Designing a minibinder against a Sphingomonas ester cyclase

The target is an ester cyclase from an unclassified Sphingomonas.

Target sequence: MTTPEVQAGLTMEIYEGFKLNQTKRWNAIVHPDVMTNSPAGRDIAGREALQSWIKAFHVAFDLRVDLIDHYLAGDRGLVTINLHWKHDRGAFFGLEPTGQSGTSIESFILQLKDGLVTHFTVADQSLDLAIYLHEQGMEMPRRATPPALIAG

Starting minibinder: GQRATSLRATADVSRDELRDAELLLLDRDGRSIYEVDTSNARFVDGDTRAVIDADVPDLDVESVELFLDGAREGREVPSDLRP

Every structure and binding effect described here is computed, not measured.

In the starting design, our first reference, binder Arg72 lies against target Glu13 and Arg25, forming a salt bridge with the glutamate despite the like charge next door. What does p.Arg72His do?

Result: Predicted affinity is about unchanged, and the reference stays. Histidine touches and hydrogen-bonds to target Glu13. Losing the salt bridge may be offset by losing the repulsion.

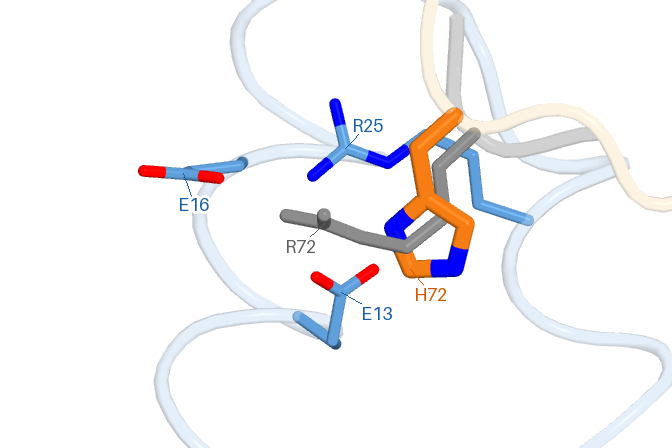
Substitution p.Arg72His near target Glu13, Glu16 and Arg25, with the old side chain gray, the new one orange and target residues blue. Only one of the repeated predictions is pictured each time, with dashes for its possible hydrogen bonds; the text goes by what most predictions agree on, which may be fewer bonds.

How does p.Arg72Tyr fare, replacing the same salt-bridging arginine with a larger ring?

Result: The candidate underperforms in silico. It has no dependable pose, so contacts cannot explain why.

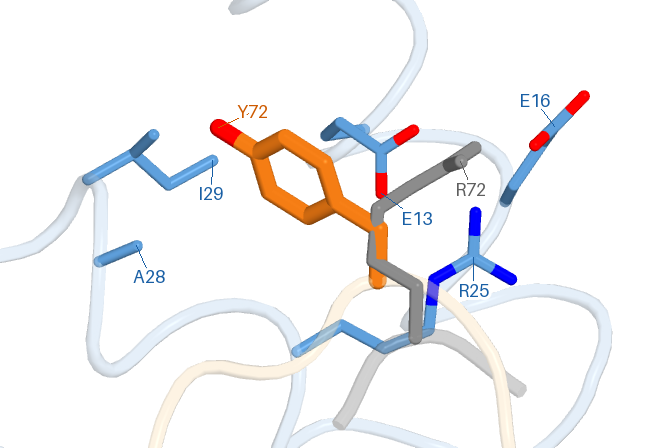
Substitution p.Arg72Tyr near target Glu13, Arg25, Ala28 and Ile29.

Binder Arg31, in a loop, rests on target Leu20 and His58 and pairs with Asp62, close to the positive Arg89. What follows from p.Arg31Tyr?

Result: Predicted affinity decreases, and the binder's placement becomes uncertain. Tyrosine cannot form the salt bridge to target Asp62, a plausible cause.

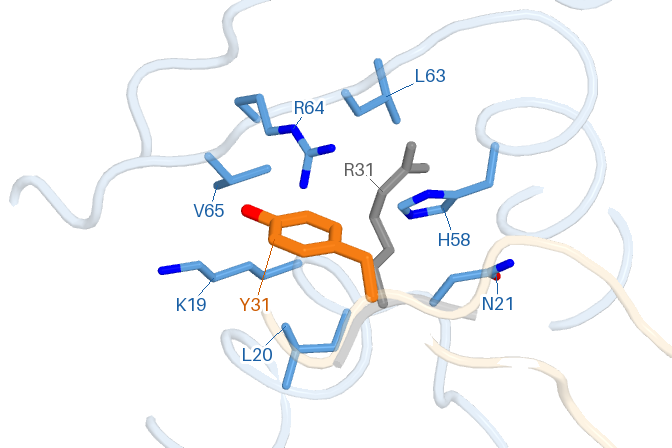
Substitution p.Arg31Tyr near target Leu20, His58 and Arg64.

On a nearby strand, binder Ile33 leans against target Arg89. How does p.Ile33Tyr compare?

Result: It underperforms in silico, with no reliable pose. The ring may be too bulky here, though no contacts confirm that.

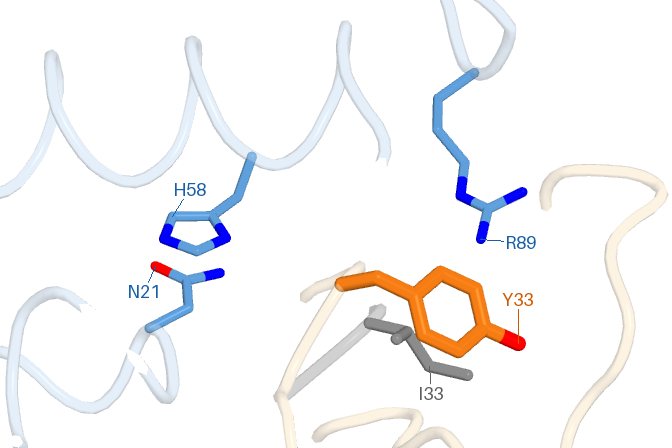
Substitution p.Ile33Tyr near target Asn21, His58 and Arg89.

Binder Arg31 offers both packing against target Leu20 and a charge for Asp62. What happens with the purely hydrophobic p.Arg31Phe?

Result: Predicted affinity decreases sharply, and the pose is unresolved. Like tyrosine, phenylalanine leaves target Asp62 without its partner, suggesting that a ring cannot stand in for the charge.

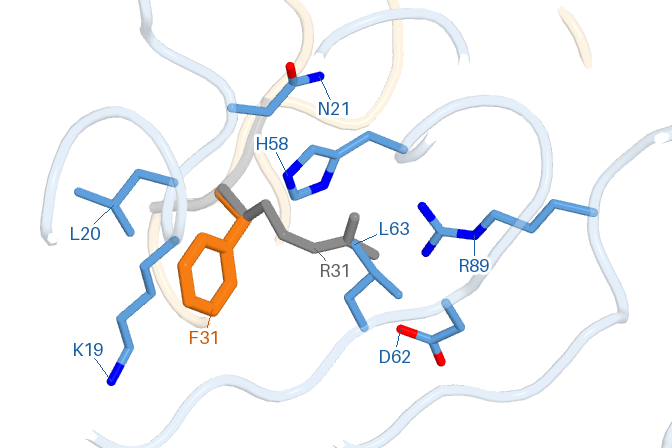
Substitution p.Arg31Phe, overlaid on the earlier pose, near target Leu20, His58 and Asp62.

Binder Ser32 hydrogen-bonds through its backbone to target Leu20 and Asn21 and touches the latter, while Ile33 meets target Arg89. What does p.Ser32Asn/p.Ile33Val bring?

Result: The pair outperforms in silico and becomes the reference. Asn32 keeps serine's contacts and adds a hydrogen bond to the backbone of target Asn21, while Val33 only grazes target Arg89. The added bond could help, but neither substitution can be credited alone.

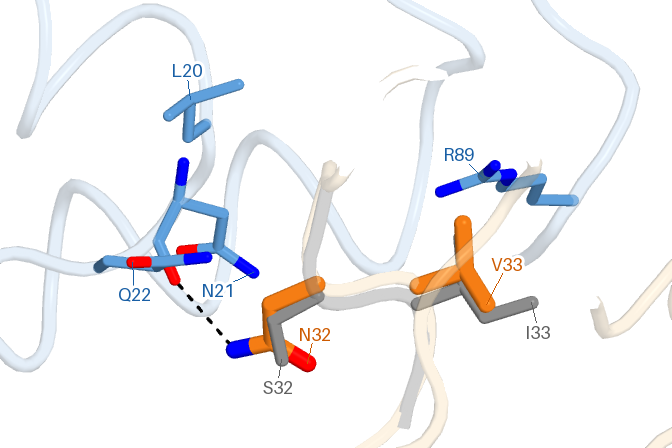
Substitutions p.Ser32Asn/p.Ile33Val near target Leu20, Asn21, Gln22 and Arg89.

Binder Ser79 sits on a strand and has no lasting contact with the target. Does p.Ser79Val matter?

Result: The two designs perform alike in silico, so serine stays. Valine also remains clear of the target, which probably explains the tie.

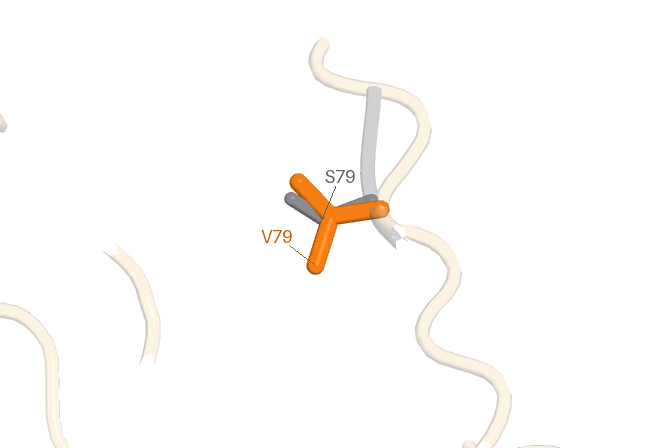
Substitution p.Ser79Val, with no target residue near enough to draw.

In the reference, binder Arg31 touches target Leu20, hydrogen-bonds to His58 and pairs with Asp62, with Arg64 and Arg89 nearby. What is the effect of p.Arg31Pro?

Result: There is a large decrease in predicted affinity, and no trustworthy pose. This is another loss of the salt bridge, and proline may also distort the loop that bonds to the target's backbone.

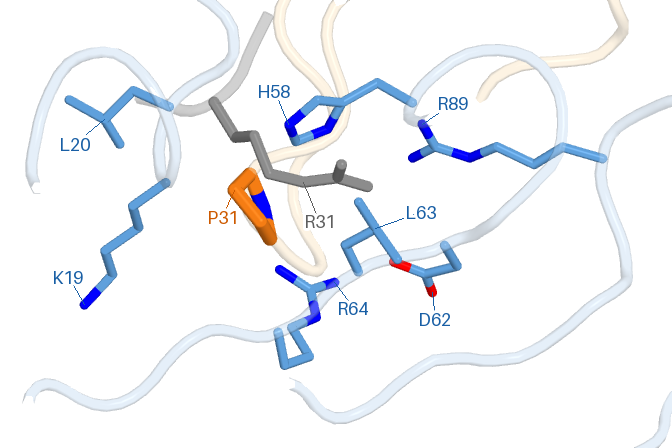
Substitution p.Arg31Pro, overlaid on the earlier pose, near target Leu20, Asp62 and Arg64.

Binder Arg72 still pairs with target Glu13 beside the like-charged Arg25. What comes of shortening it with p.Arg72Ser?

Result: Predicted affinity increases, making this the reference. The backbone of Ser72 hydrogen-bonds to target Arg25, and binder Asp69 gains a bond to target Asn27, although binder Asn32 loses its backbone bond to target Asn21. Histidine and tyrosine also removed the charge without a gain, so the new loop bonds are a likelier explanation than relief of repulsion alone.

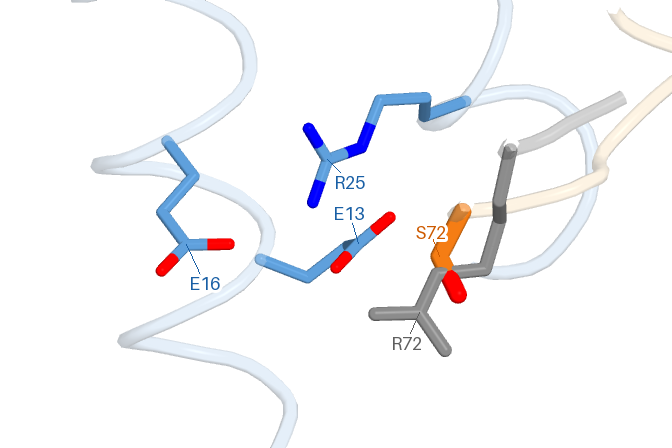
Substitution p.Arg72Ser near target Glu13, Glu16 and Arg25.

Binder Ser72 holds target Arg25 through its backbone. How does p.Ser72Phe change things?

Result: Predicted affinity holds about level, and serine is retained. Phenylalanine keeps the backbone bond and spreads over target Glu13, Arg25, Ala28 and Ile29 without clear benefit. The shared bond seems to matter more than side-chain packing. A ring evidently fits, so bulk alone does not explain tyrosine's earlier showing.

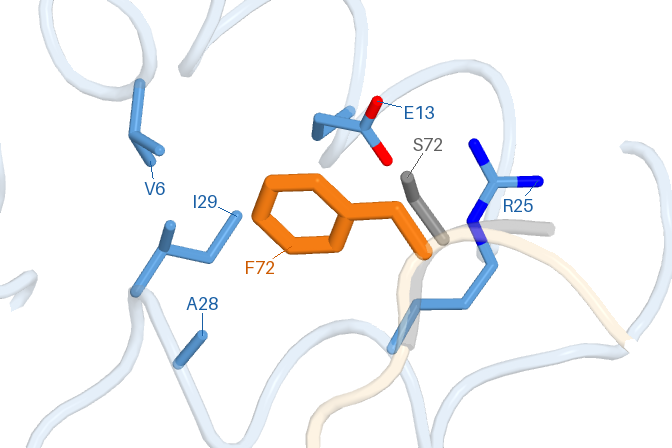
Substitution p.Ser72Phe near target Glu13, Arg25, Ala28 and Ile29.

In the same loop, binder Gly74 makes no consistent target contact. What does p.Gly74Pro do?

Result: This candidate outperforms in silico and takes over as the reference. Pro74 settles against target Gln22, and binder Phe67 shifts from Gln22 to target Lys24. Binder Glu22 gains a salt bridge to target Lys55, and Asn32 recovers its backbone bond to target Asn21. Proline may both supply a contact and stiffen the loop in a useful shape.

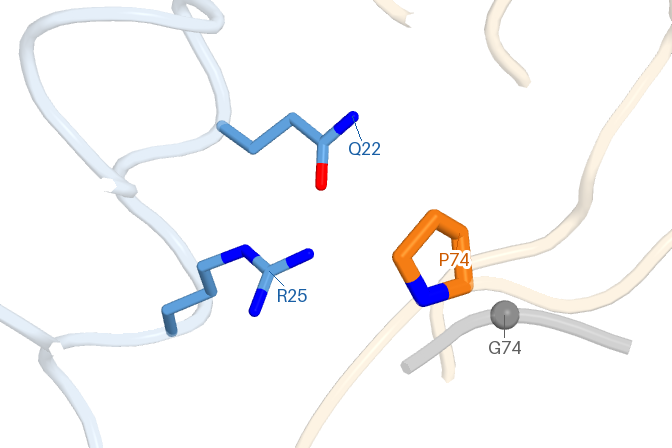
Substitution p.Gly74Pro near target Gln22 and Arg25.

With binder Pro74 resting on target Gln22, how does p.Pro74Arg fare?

Result: Predicted affinity decreases steeply. Arg74 gives up that contact and brings a positive charge near target Arg25, while the bridge from binder Glu22 to target Lys55 disappears. Repulsion and a looser loop may both contribute.

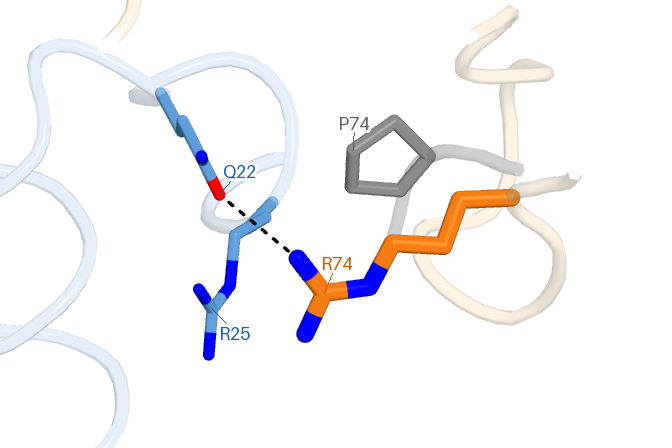
Substitution p.Pro74Arg near target Gln22 and Arg25.

Binder Leu26 just brushes target Gln22, and binder Phe67 lies against target Lys24 and Arg25. What follows from p.Leu26Gln/p.Phe67Tyr?

Result: The combination underperforms in silico, and the pose moves. Gln26 remains peripheral, and Tyr67 keeps only target Lys24. Binder Glu22 gains a salt bridge to that lysine, but binder Asp20 loses its backbone bond to it, and binder Asp29 its bridge to target Arg64. Added polarity may unsettle the fit, though either substitution could be responsible.

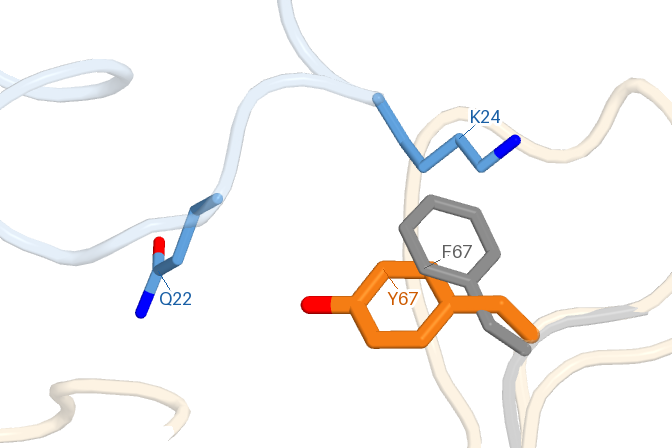
Substitution p.Phe67Tyr near target Gln22 and Lys24, with the old binder overlaid on the new pose.

Target Lys24 and Arg25, the neighbours of binder Phe67, are both positive. What happens with p.Phe67Asp?

Result: It underperforms by a wide margin in silico. Asp67 makes a backbone hydrogen bond to target Lys24, but forms no salt bridge and loses the packing. Lysine and arginine have long hydrocarbon stems, and this position probably needs to cover those rather than match their charge.

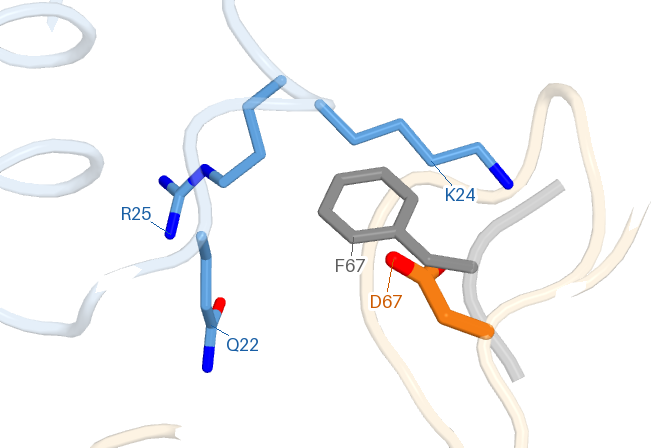
Substitution p.Phe67Asp near target Gln22, Lys24 and Arg25.

How does p.Phe67Leu compare, putting a branched aliphatic chain where the ring meets target Lys24 and Arg25?

Result: Predicted affinity increases, and the candidate becomes the reference. Leu67 reaches target Gln22 as well as both basic residues. Binder Asp69 moves its packing from target Lys24 to Asn27, and binder Gly70 gains a backbone-to-backbone bond with Lys24. A smaller nonpolar side chain seems to let the adjoining loop settle closer.

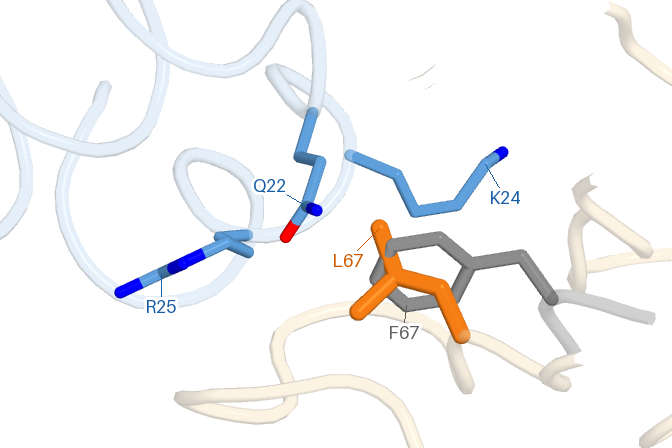
Substitution p.Phe67Leu near target Gln22, Lys24 and Arg25.

Binder Glu22, on a strand, touches target Lys24 and pairs with Lys55. What does p.Glu22Arg do?

Result: Predicted affinity decreases greatly, and no convincing pose emerges. Reversing the charge beside two target lysines probably turns attraction into repulsion.

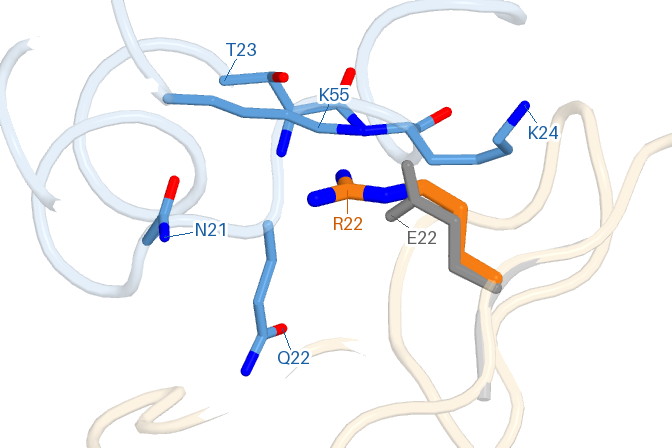
Substitution p.Glu22Arg, overlaid on the earlier pose, near target Lys24 and Lys55.

Binder Leu67 nestles among target Gln22, Lys24 and Arg25. What is the effect of p.Leu67Arg?

Result: The candidate underperforms badly in silico. Arg67 keeps those contacts and hydrogen-bonds to target Gln22, while binder Glu73 pairs with target Arg25. However, binder Asp20 loses its bond to target Lys24, and binder Glu22 its bridge to target Lys55. A long cation in this positive patch plausibly disturbs the surrounding interface.

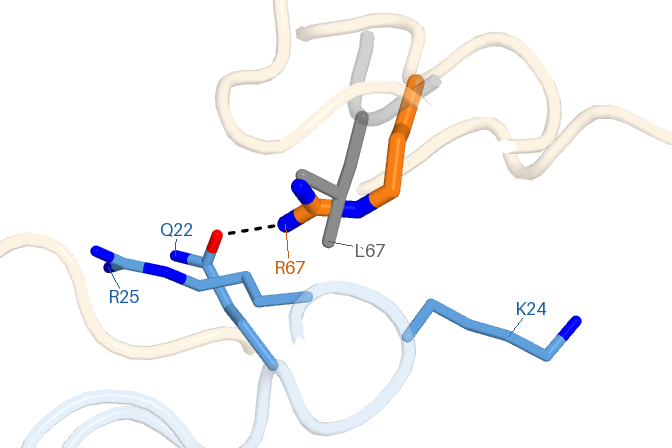
Substitution p.Leu67Arg near target Gln22, Lys24 and Arg25.

Binder Glu35 forms a salt bridge with target Lys55, and binder Asp69 touches and hydrogen-bonds to target Asn27. How does p.Glu35His/p.Asp69Gln fare?

Result: A large decrease in predicted affinity follows. His35 meets target Lys55 with a hydrogen bond in place of the bridge, and Gln69 hardly reaches target Asn27. Binder Asp20 and Gly70 both lose their backbone bonds to target Lys24. Removing two acids from a basic surface is a likely cause, but their shares cannot be separated.

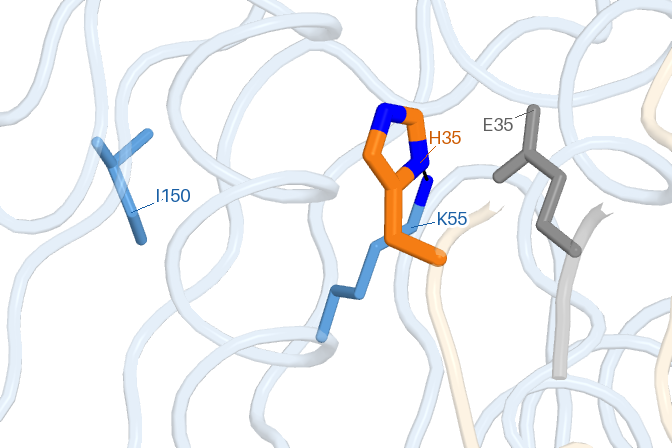
Substitution p.Glu35His near target Lys55 and Ile150.

The best design overall carries p.Ser32Asn/p.Ile33Val/p.Phe67Leu/p.Arg72Ser/p.Gly74Pro. It far outperforms the starting design in silico, and its interface is predicted with confidence.

Final minibinder: GQRATSLRATADVSRDELRDAELLLLDRDGRNVYEVDTSNARFVDGDTRAVIDADVPDLDVESVELLLDGASEPREVPSDLRP

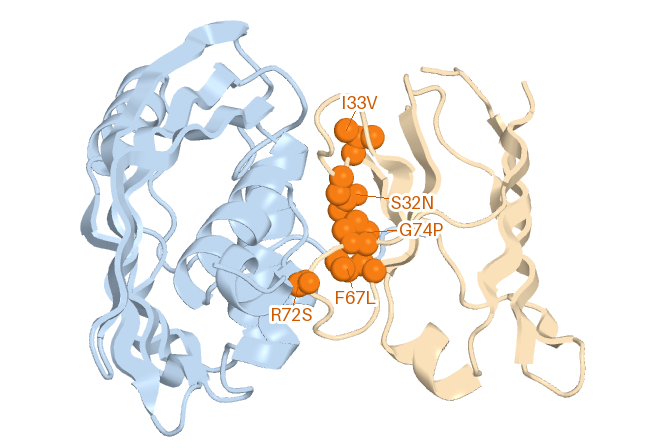
The whole final complex, with the target pale blue, the binder pale orange and side chains that differ from the start as orange spheres.

The predictions favor a binder that grips the target from Leu20 to Arg25 with backbone hydrogen bonds, made here by binder Asp20, Gly30, Asn32, Gly70 and Ser72. Around these, they favor arginine at binder position 31 for target Asp62, and a compact hydrophobic residue at 67, best leucine, against target Gln22, Lys24 and Arg25. Proline suits position 74, serine is enough at 72, and asparagine at 32 with valine at 33 is favored as a pair.

Acidic side chains complete the modelled interface: binder Glu22 and Glu35 face target Lys55, Asp29 faces target Arg64, and Asp69 bonds to target Asn27. Of these, only Glu22 was tested alone. The predictions disfavor arginine at binder positions 22, 67 and 74, aspartate at 67, aromatic rings or proline at 31, and tyrosine at 33 or 72. On this largely positive surface, they favor acids where a salt bridge can actually form, and nonpolar packing where the binder meets the stems of lysine and arginine.